# Fitting a minibinder to a charged, partly greasy surface

Arginine-rich surfaces pose an awkward chemical problem. Their charges invite salt bridges, but water competes for every polar group, and the aromatic and aliphatic side chains between them need partners of a different kind. The site here was such a mixture, on 2-amino-4-hydroxy-6-hydroxymethyldihydropteridine pyrophosphokinase, an enzyme of folate biosynthesis.

Target sequence: MAVVYVAMGSNLGRRVATLGLAKEQLVAVGGLVLTDSSPYYETEPESIPSPPEADSRAGPGGLDQPHFINSVLRLQTDLAPAELLQRLQRIEQALGRQRGIRWGPRTIDLDVLLYDDIVMREEALEIPHPRMHERRFVLEPLCDIAPEIRHPLLGKTARELLKGLNREETIRHQV

Starting binder: SRRERRIEAIAVEFDRIQDEAYALMEEMAKLGDPALDRLAEETHRRFQEIDRLFDEAQGIRRRR

This is the structural model for those sequences.
């Protein structure tokens, strides 16, 4: 069985319930065993501010944007990487079902981060996830459950990658 | 932790209850009665408050 890491995110509606449902659905069909789940972290959907002349419907005053709740899961699986992706996409579709426009939709994002130590670049699936090393909302929760996991291309541990981000952010705030 | 897993399980159960209520609120909206429409809107706001309370109980972390 392979050890895999999956990032979860939800930013609309019942975010805690949505992440809980995703974990239940991941193990309900078989072929996946959930072995660990990180704490949940709140993040913003975009780090770059909207332009001052952005659409006035970008929220009251243009400053309130939906926040994501993020987590990282460790699973064991006998699914091949493409089968894992298909399983994740089915769960995203099922949980992302739209209710009437009036009551708002639910969103859930599920991304493959790592699949053992393989490196794979295909049209629909890239492993390791191409941006995981740049994303605090991935690296913080990943460090809670697997701080010593090595990125197979970069050769650094999750802890080392997160430390690099912390250093960059400290420099930005030292004006 | 066991507490966090329990809170999450309760939130999932509330999700089922809220889904049933939203189906009824959709039916209320189709009736075109302003009082029922206001009731559906107020119920929706209360459900959103419940969602925020689950976030607090879960102990969602901000950037370290």
């Amino acid at each position: 069985m392979a050890v895999v890491y999956v990032a979860m995110g939800s930013n609309l509606g019942r975010r805690v319930a949505t992440l809980g449902l995703a974990k239940e659905q991941l193990v309900a069909v078989g072929g996946l065993v959930l072995t660990d789940s990180s704490p949940y972290y709140e993040t913003e959907p975009e780090s770059i501010p909207s332009p001052p002349e952005a659409d006035s419907r970008a929220g009251p005053g243009g400053l309130d944007q939906p926040h994501f709740i993020n987590s990282v899961l460790r699973l064991q699986t006998d699914l091949a990487p493409a089968e894992l992706l298909q399983r994740l996409q089915r769960i995203e579709q099922a949980l992302g079902r739209q209710r009437g426009i009036r009551w708002g939709p639910r969103t859930i994002d599920l991304d493959v981060l790592l699949y053992d130590d393989i490196v794979m670049r295909e049209e629909a699936l890239e492993i390791p996830h191409p941006r995981m090393h740049e994303r605090r909302f991935v690296l913080e929760p990943l460090c809670d459950i697997a701080p010593e996991i090595r990125h197979p291309l970069l050769g650094k541990t999750a802890r080392e990658l997160l430390k690099g981000l912390n250093r960059e952010e400290t420099i930005r705030h030292q004006v | 932790s066991r507490r966090e897993r329990r809170i999450e399980a309760i939130a999932v159960e509330f999700d089922r209850i809220q889904d049933e209520a939203y189906a009824l609120m959709e039916e209320m909206a189709k009736l075109g009665d302003p009082a029922l429409d206001r009731l559906a809107e107020e119920t929706h706001r209360r459900f959103q408050e419940i969602d925020r309370l689950f976030d607090e109980a879960q102990g969602i972390r901000r950037r370290r």

The 64-residue binder had two helices, followed by a loop and a short strand. Each round tested mutations on the current lead. All structures and outcomes here were computed, with no affinity measurements behind them.

## Round 1: G59→L

Carrying G59→L, the binder was predicted to bind far worse than the start. Binder G59 had made no lasting target contact, yet the variant could not be placed reliably. Glycine can adopt backbone angles that leucine resists, which this loop may have needed.

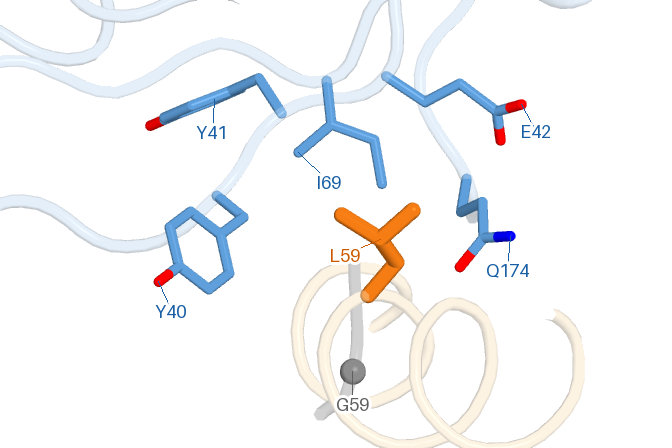
G59→L near target Y40, Y41, E42 and I69, with the old side chain gray, the new one orange and target residues blue. In every panel, a dashed line is a polar contact in that particular model; the description keeps to bonds found in a majority of the models.

## Round 2: D15→Y, A29→Y, R61→Y, R63→K

The predicted effect of these mutations was highly unfavorable, leaving no credible binding geometry. Among the residues replaced, binder D15 had formed salt bridges with target R14 and R106, and binder R61 with target D144. Tyrosine supplies neither charge, but no single mutation could be blamed.

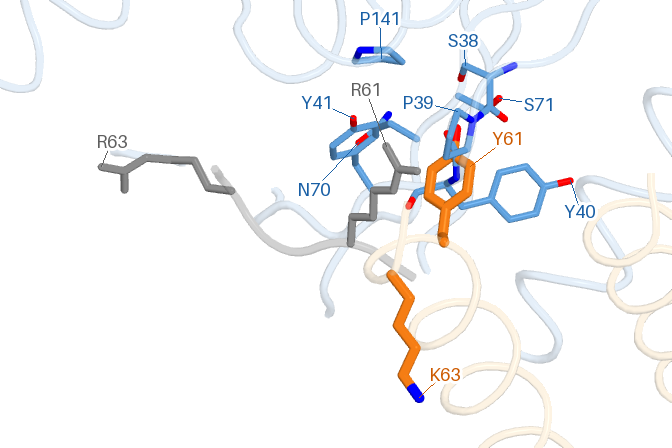
R61→Y and R63→K laid onto the earlier pose, near target P39, Y40 and Y41.

## Round 3: D15→Q, D19→N, D37→E, F54→L

Predicted binding decreased sharply with this set, and the complex became uncertain. Binder D15 and D19 had faced a cluster of target arginines, including R14 and R106. Neutralizing both may have cost too much attraction, although the changes in the second helix could also have contributed.

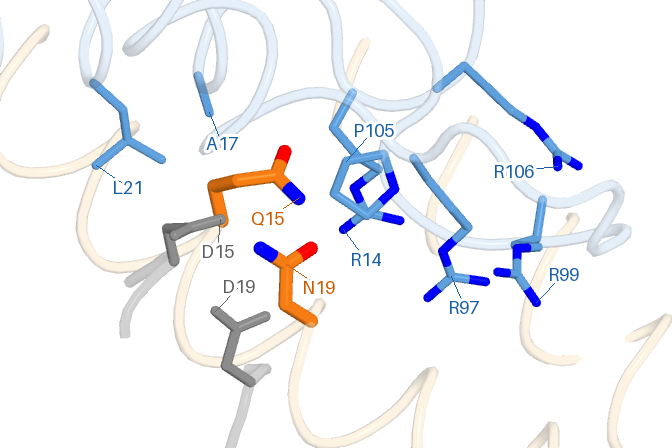
D15→Q and D19→N near target R14, R97, R99 and R106.

## Round 4: D55→E

D55→E improved modelled engagement of the target and became the current lead. In the second helix, binder E55 kept the salt bridge to target R15 and also reached target V16 and I69. The extra methylene apparently added nonpolar contact without sacrificing the charge.

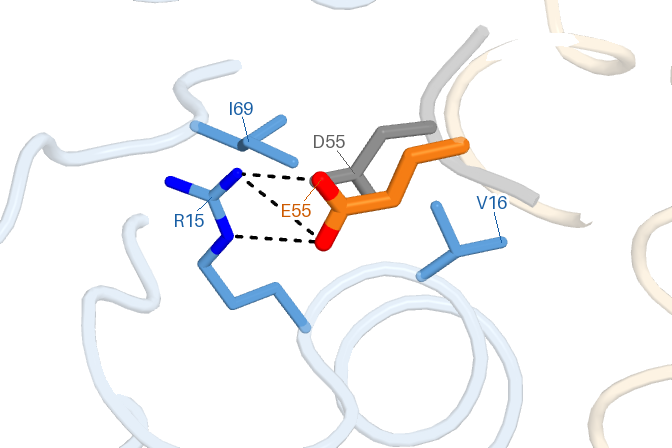
D55→E beside target R15, V16 and I69.

## Round 5: Y22→F, I60→Y

On this prediction, Y22→F with I60→Y would make binding much weaker. Binder F22 still lay against target W103. In the loop, binder I60 had nestled among target Y40, Y41, E42 and I69, whereas tyrosine gained V16 and lost Y41. The ring may have fitted poorly, though that shift hardly explained so large a drop.

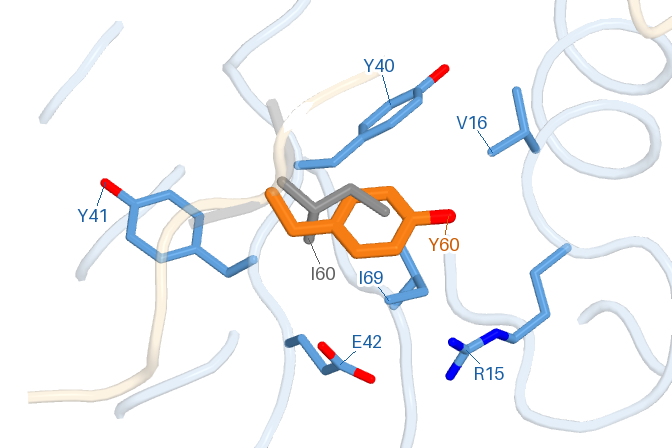
I60→Y among target V16, Y40, Y41, E42 and I69.

## Round 6: D15→S, E26→R

This pair gave a predicted affinity gain and was carried forward. Binder S15 gave up the aspartate's salt bridges but hydrogen-bonded to target R14. Farther along the first helix, binder R26 kept contact with target W103, reached I101 and hydrogen-bonded to the R102 backbone, despite approaching the like-charged R97. Either mutation might have driven the gain, but a charge at binder position 15 was evidently dispensable here.

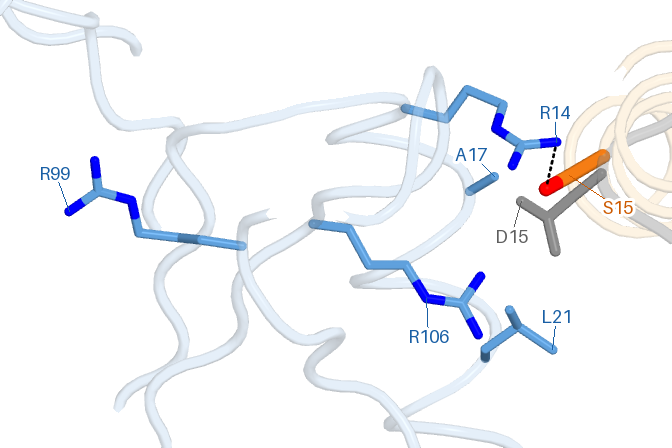
D15→S near target R14, A17, R99 and R106.

## Round 7: Q48→E

With Q48→E, the binder was expected to bind about as well as the current lead, which was retained. Neither side chain at this second-helix position made steady contact with the target, so the added charge had no direct partner.

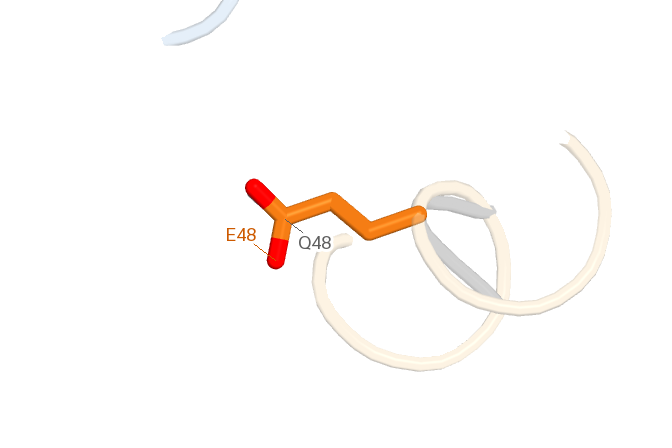
Q48→E, with no target residue close enough to draw.

## Round 8: Q58→M

Q58→M was computed to favor binding and became the current lead. At the end of the binder's second helix, both side chains rested on target V16 and Y40, so the contacts alone did not explain the gain. Methionine probably suited these nonpolar neighbors better than an amide, which is costly to strip of water.

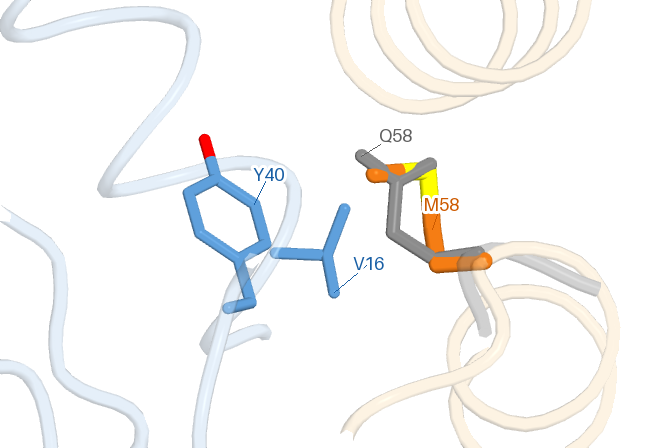
Q58→M against target V16 and Y40.

## Round 9: E8→F

Predicted binding decreased with E8→F. Early in the first helix, binder E8 had formed a salt bridge with target K23 and a hydrogen bond with target Y40. Phenylalanine spread over more surface, reaching target V16 and L19, but that apparently did not repay the lost polar bonds.

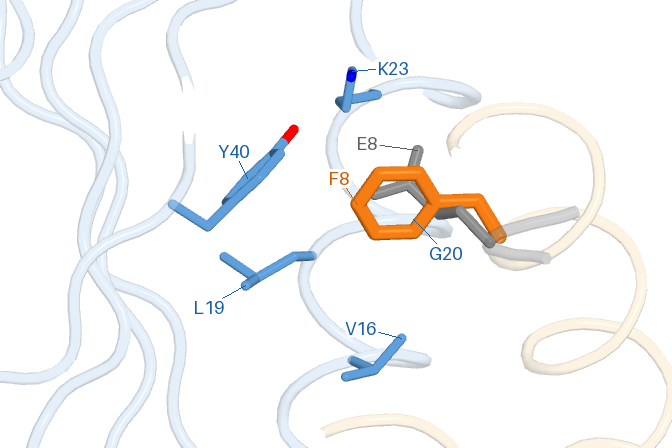
E8→F among target V16, L19, G20, K23 and Y40.

## Round 10: Q48→E

Tried on the updated lead, Q48→E again left modelled engagement essentially unchanged and was not kept. Binder position 48 still had no stable partner on the target.

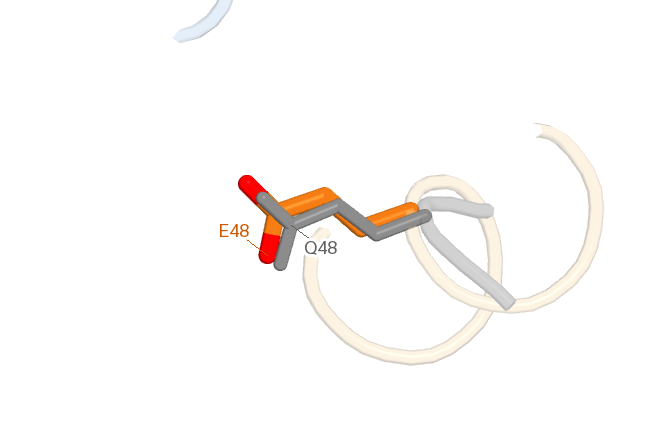
Q48→E, with no target residue within drawing distance.

## Round 11: R16→K, D19→G, D51→T, R63→L

Together these mutations were predicted to weaken binding. Binder K16 preserved a salt bridge to target E24, and binder T51 still touched target R14. In the strand, binder L63 lost a salt bridge to target E140 but gained contact with Y41 and F137 and backbone pairing with E42. Binder G19, however, forfeited salt bridges to target R14 and R97. That loss, along with glycine's tendency to loosen helices, may have outweighed any benefit.

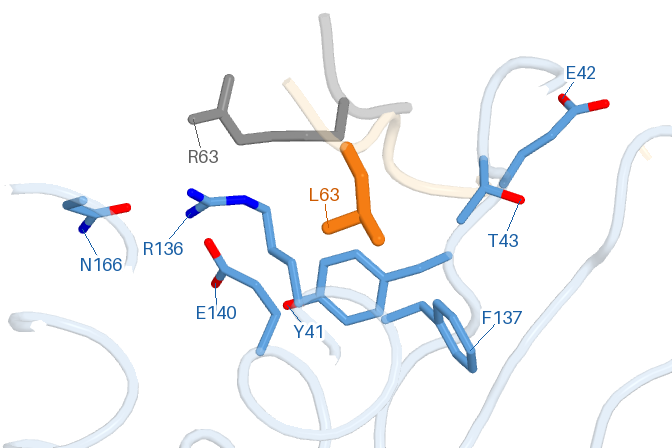
R63→L near target Y41, E42, R136, F137 and E140.

## Round 12: E41→G, I60→P

This variant showed a loss in predicted affinity. Binder G41, in the second helix, could not keep the glutamate's salt bridge to target R102, although binder D37 gained one. Binder P60 stayed against target Y40, Y41 and E42 but no longer reached I69. Either lost contact, or the altered backbone preferences, could have been responsible.

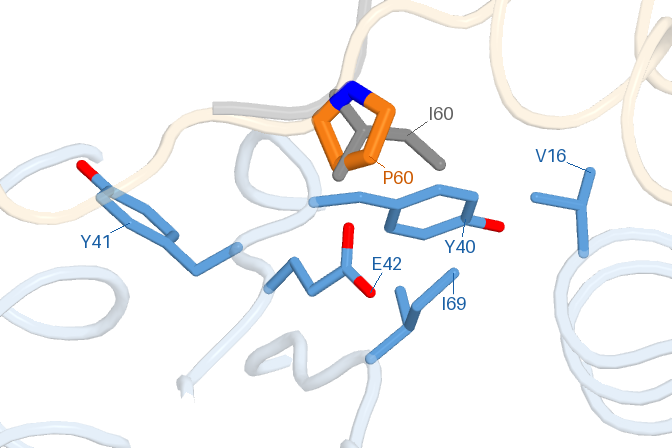
I60→P near target Y40, Y41, E42 and I69.

## Round 13: A11→Y, D19→Q, D51→E, R61→Y

Carrying these mutations, the binder was predicted to bind far worse and had no dependable placement. The set removed the charges that binder D19 had offered to target R14 and R97, and binder R61 to target D144. Both were plausible causes, though neither was tested alone.

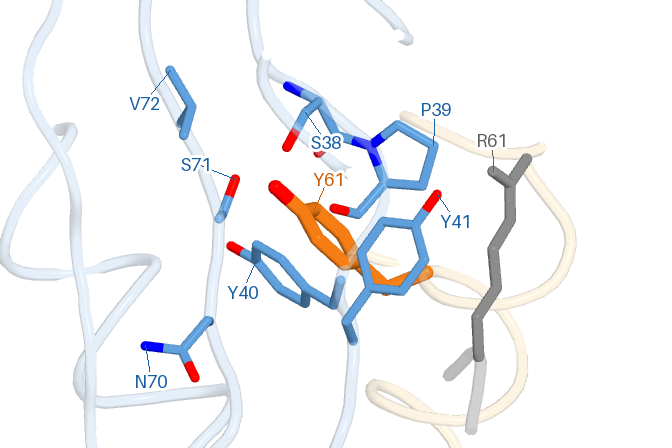
R61→Y laid onto the earlier pose, near target P39, Y40 and Y41.

## Round 14: A11→L

The predicted effect of A11→L was roughly neutral, so the current lead stayed. Binder A11 had only grazed target V16 and A17. Leucine packed against both, but neighboring binder V12 lost its contact with A17, suggesting that packing had merely been redistributed.

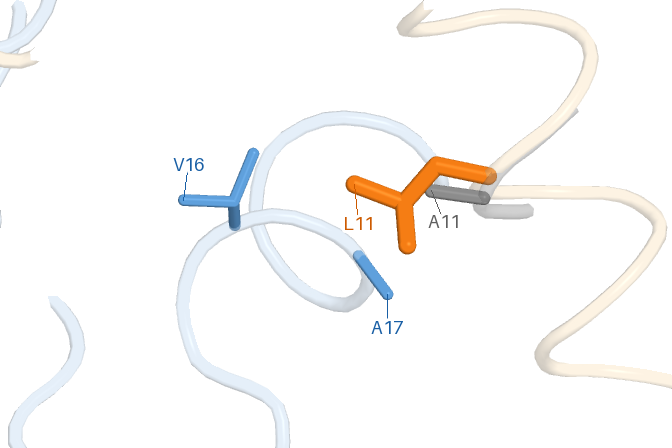
A11→L beside target V16 and A17.

## Round 15: M25→V, R26→V, H44→M, R61→M

Computed binding fell steeply with this set, and no trustworthy complex emerged. Binder M25, R26 and H44 had all touched target W103, while binder R61 had held the target strand around Y41. With both ends of the interface altered, the cause could not be located.

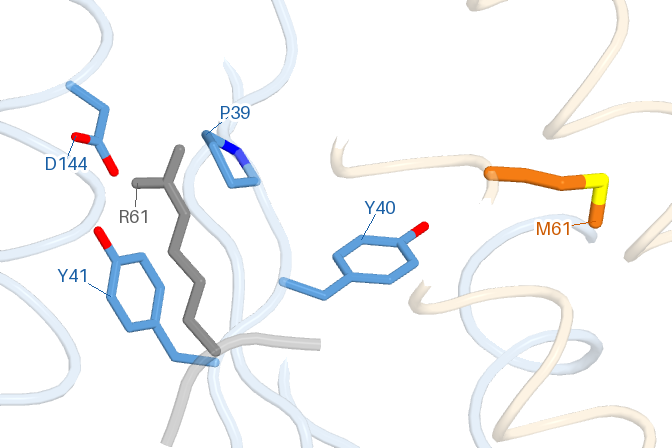
R61→M laid onto the earlier pose, near target P39, Y40, Y41 and D144.

## Round 16: E8→K

E8→K brought a large loss in modelled engagement. Binder K8 still touched target Y40 but lost the hydrogen bond, and it placed a positive charge beside target K23. Turning attraction into repulsion probably explained why lysine fared worse than phenylalanine had.

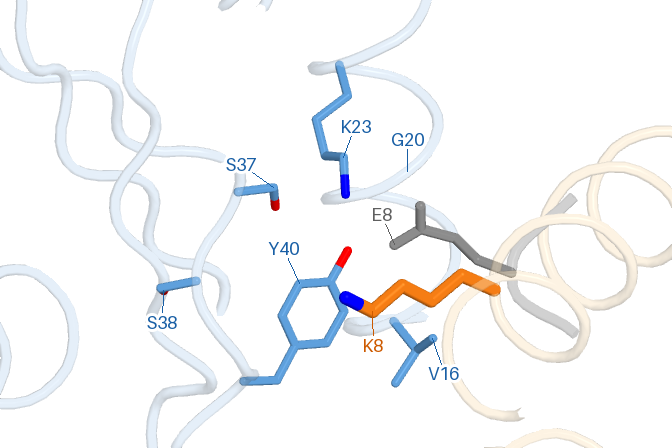
E8→K near target G20, K23 and Y40.

## Round 17: E8→P, R16→E, D19→R, R61→T

On this prediction, the combination would bind much more weakly, in no well-defined orientation. Binder E8, R16, D19 and R61 had each made salt bridges. The reversals at 16 and 19 would face like charges on target E24 and R14, respectively, and proline could distort the first helix.

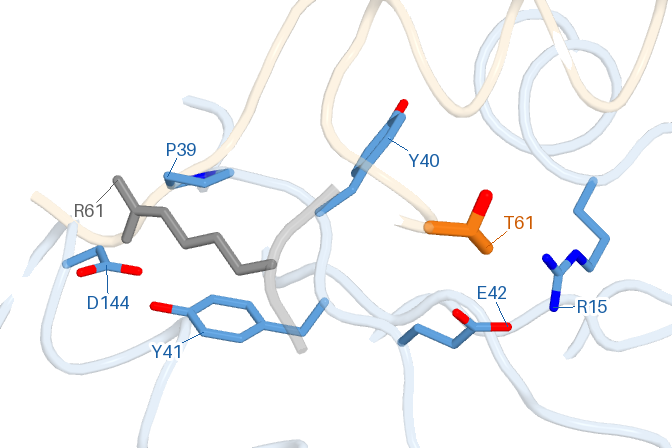
R61→T laid onto the earlier pose, near target Y40, Y41, E42 and D144.

## Round 18: A11→R, V12→R, S15→Y, Q18→E

This variant suffered a large predicted affinity loss and could not be positioned with confidence. Binder V12 had fitted against target A17, G20 and L21, with binder A11 and S15 nearby. Bulky replacements may have crowded this close approach between helices.

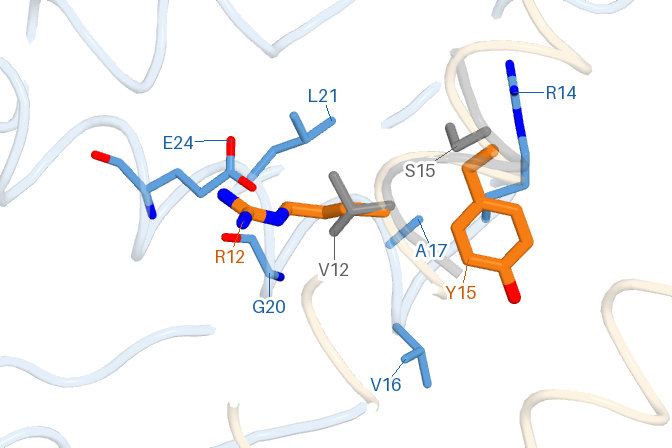
V12→R and S15→Y laid onto the earlier pose, near target R14, A17, G20 and L21.

## Round 19: Y22→V, M25→F, A29→Q, R63→I

With these mutations, the binder was predicted to bind better, and it became the current lead. Binder V22 and F25 both lay against target W103, while binder Q29 only brushed that loop. Binder R63 had paired with target E140 but sat beside the like-charged R136. Isoleucine instead packed on target Y41, R136, F137 and E140, and its backbone hydrogen-bonded with E42 and E44.

Leucine had made similar contacts in round 11, in a set that fared worse and also removed binder D19. A nonpolar residue at 63 therefore looked plausible, but its contribution was never isolated.

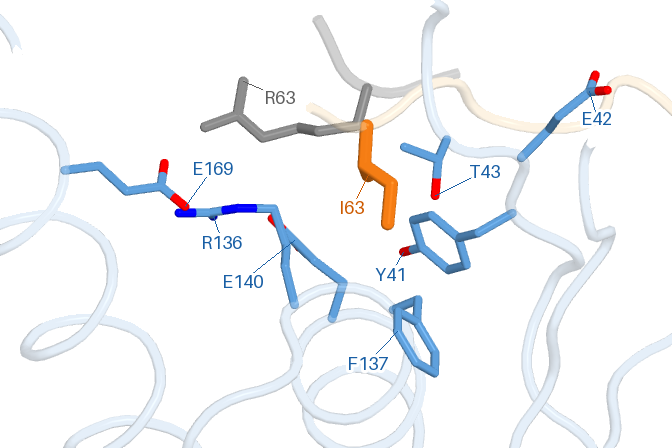
R63→I among target Y41, E42, R136, F137 and E140.

## The resulting design

The round 19 variant was the best overall, with a confidently modelled interface and far better predicted binding than the start. It carried D15→S, Y22→V, M25→F, E26→R, A29→Q, D55→E, Q58→M and R63→I.

Final binder: SRRERRIEAIAVEFSRIQDEAVALFREMQKLGDPALDRLAEETHRRFQEIDRLFEEAMGIRRIR

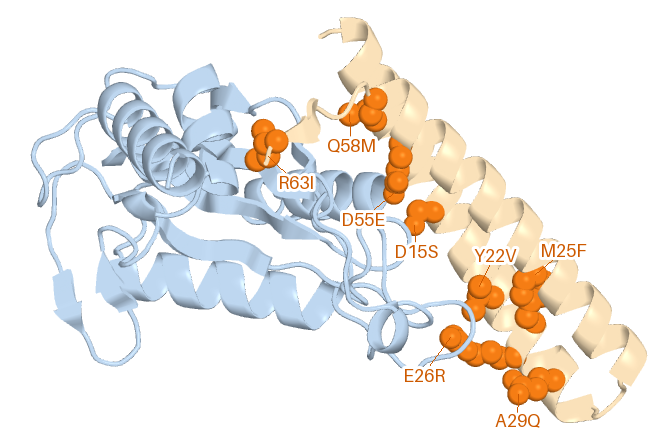
The final complex, with the target pale blue, the binder pale orange and side chains that differ from the start as orange spheres.

## What this target wants from a binder

The clearest evidence came from single mutations. The predictions favored glutamate at binder position 8 for target K23 and Y40, glutamate at 55 for target R15, V16 and I69, and methionine at 58 against target V16 and Y40. They also favored keeping glycine at 59.

Combined mutations gave more tentative guidance. The favored design placed binder V12 against the target helix, with binder S15 and an acidic D19 facing target R14. It surrounded target W103 with binder V22, F25, R26 and H44, and met target R102 with acids at 37 and 41. Binder I60, R61 and I63 ran along the target strand, combining nonpolar packing, backbone hydrogen bonds and a salt bridge to target D144.

The predictions argued against a positive charge at binder position 8 or a leucine at 59 and, less directly, against bulky residues at 12 and 15. Every variant that replaced binder D19, I60 or R61 fared worse, though always alongside other mutations. Extra bulk at 11 and extra charge at 48 offered no predicted benefit.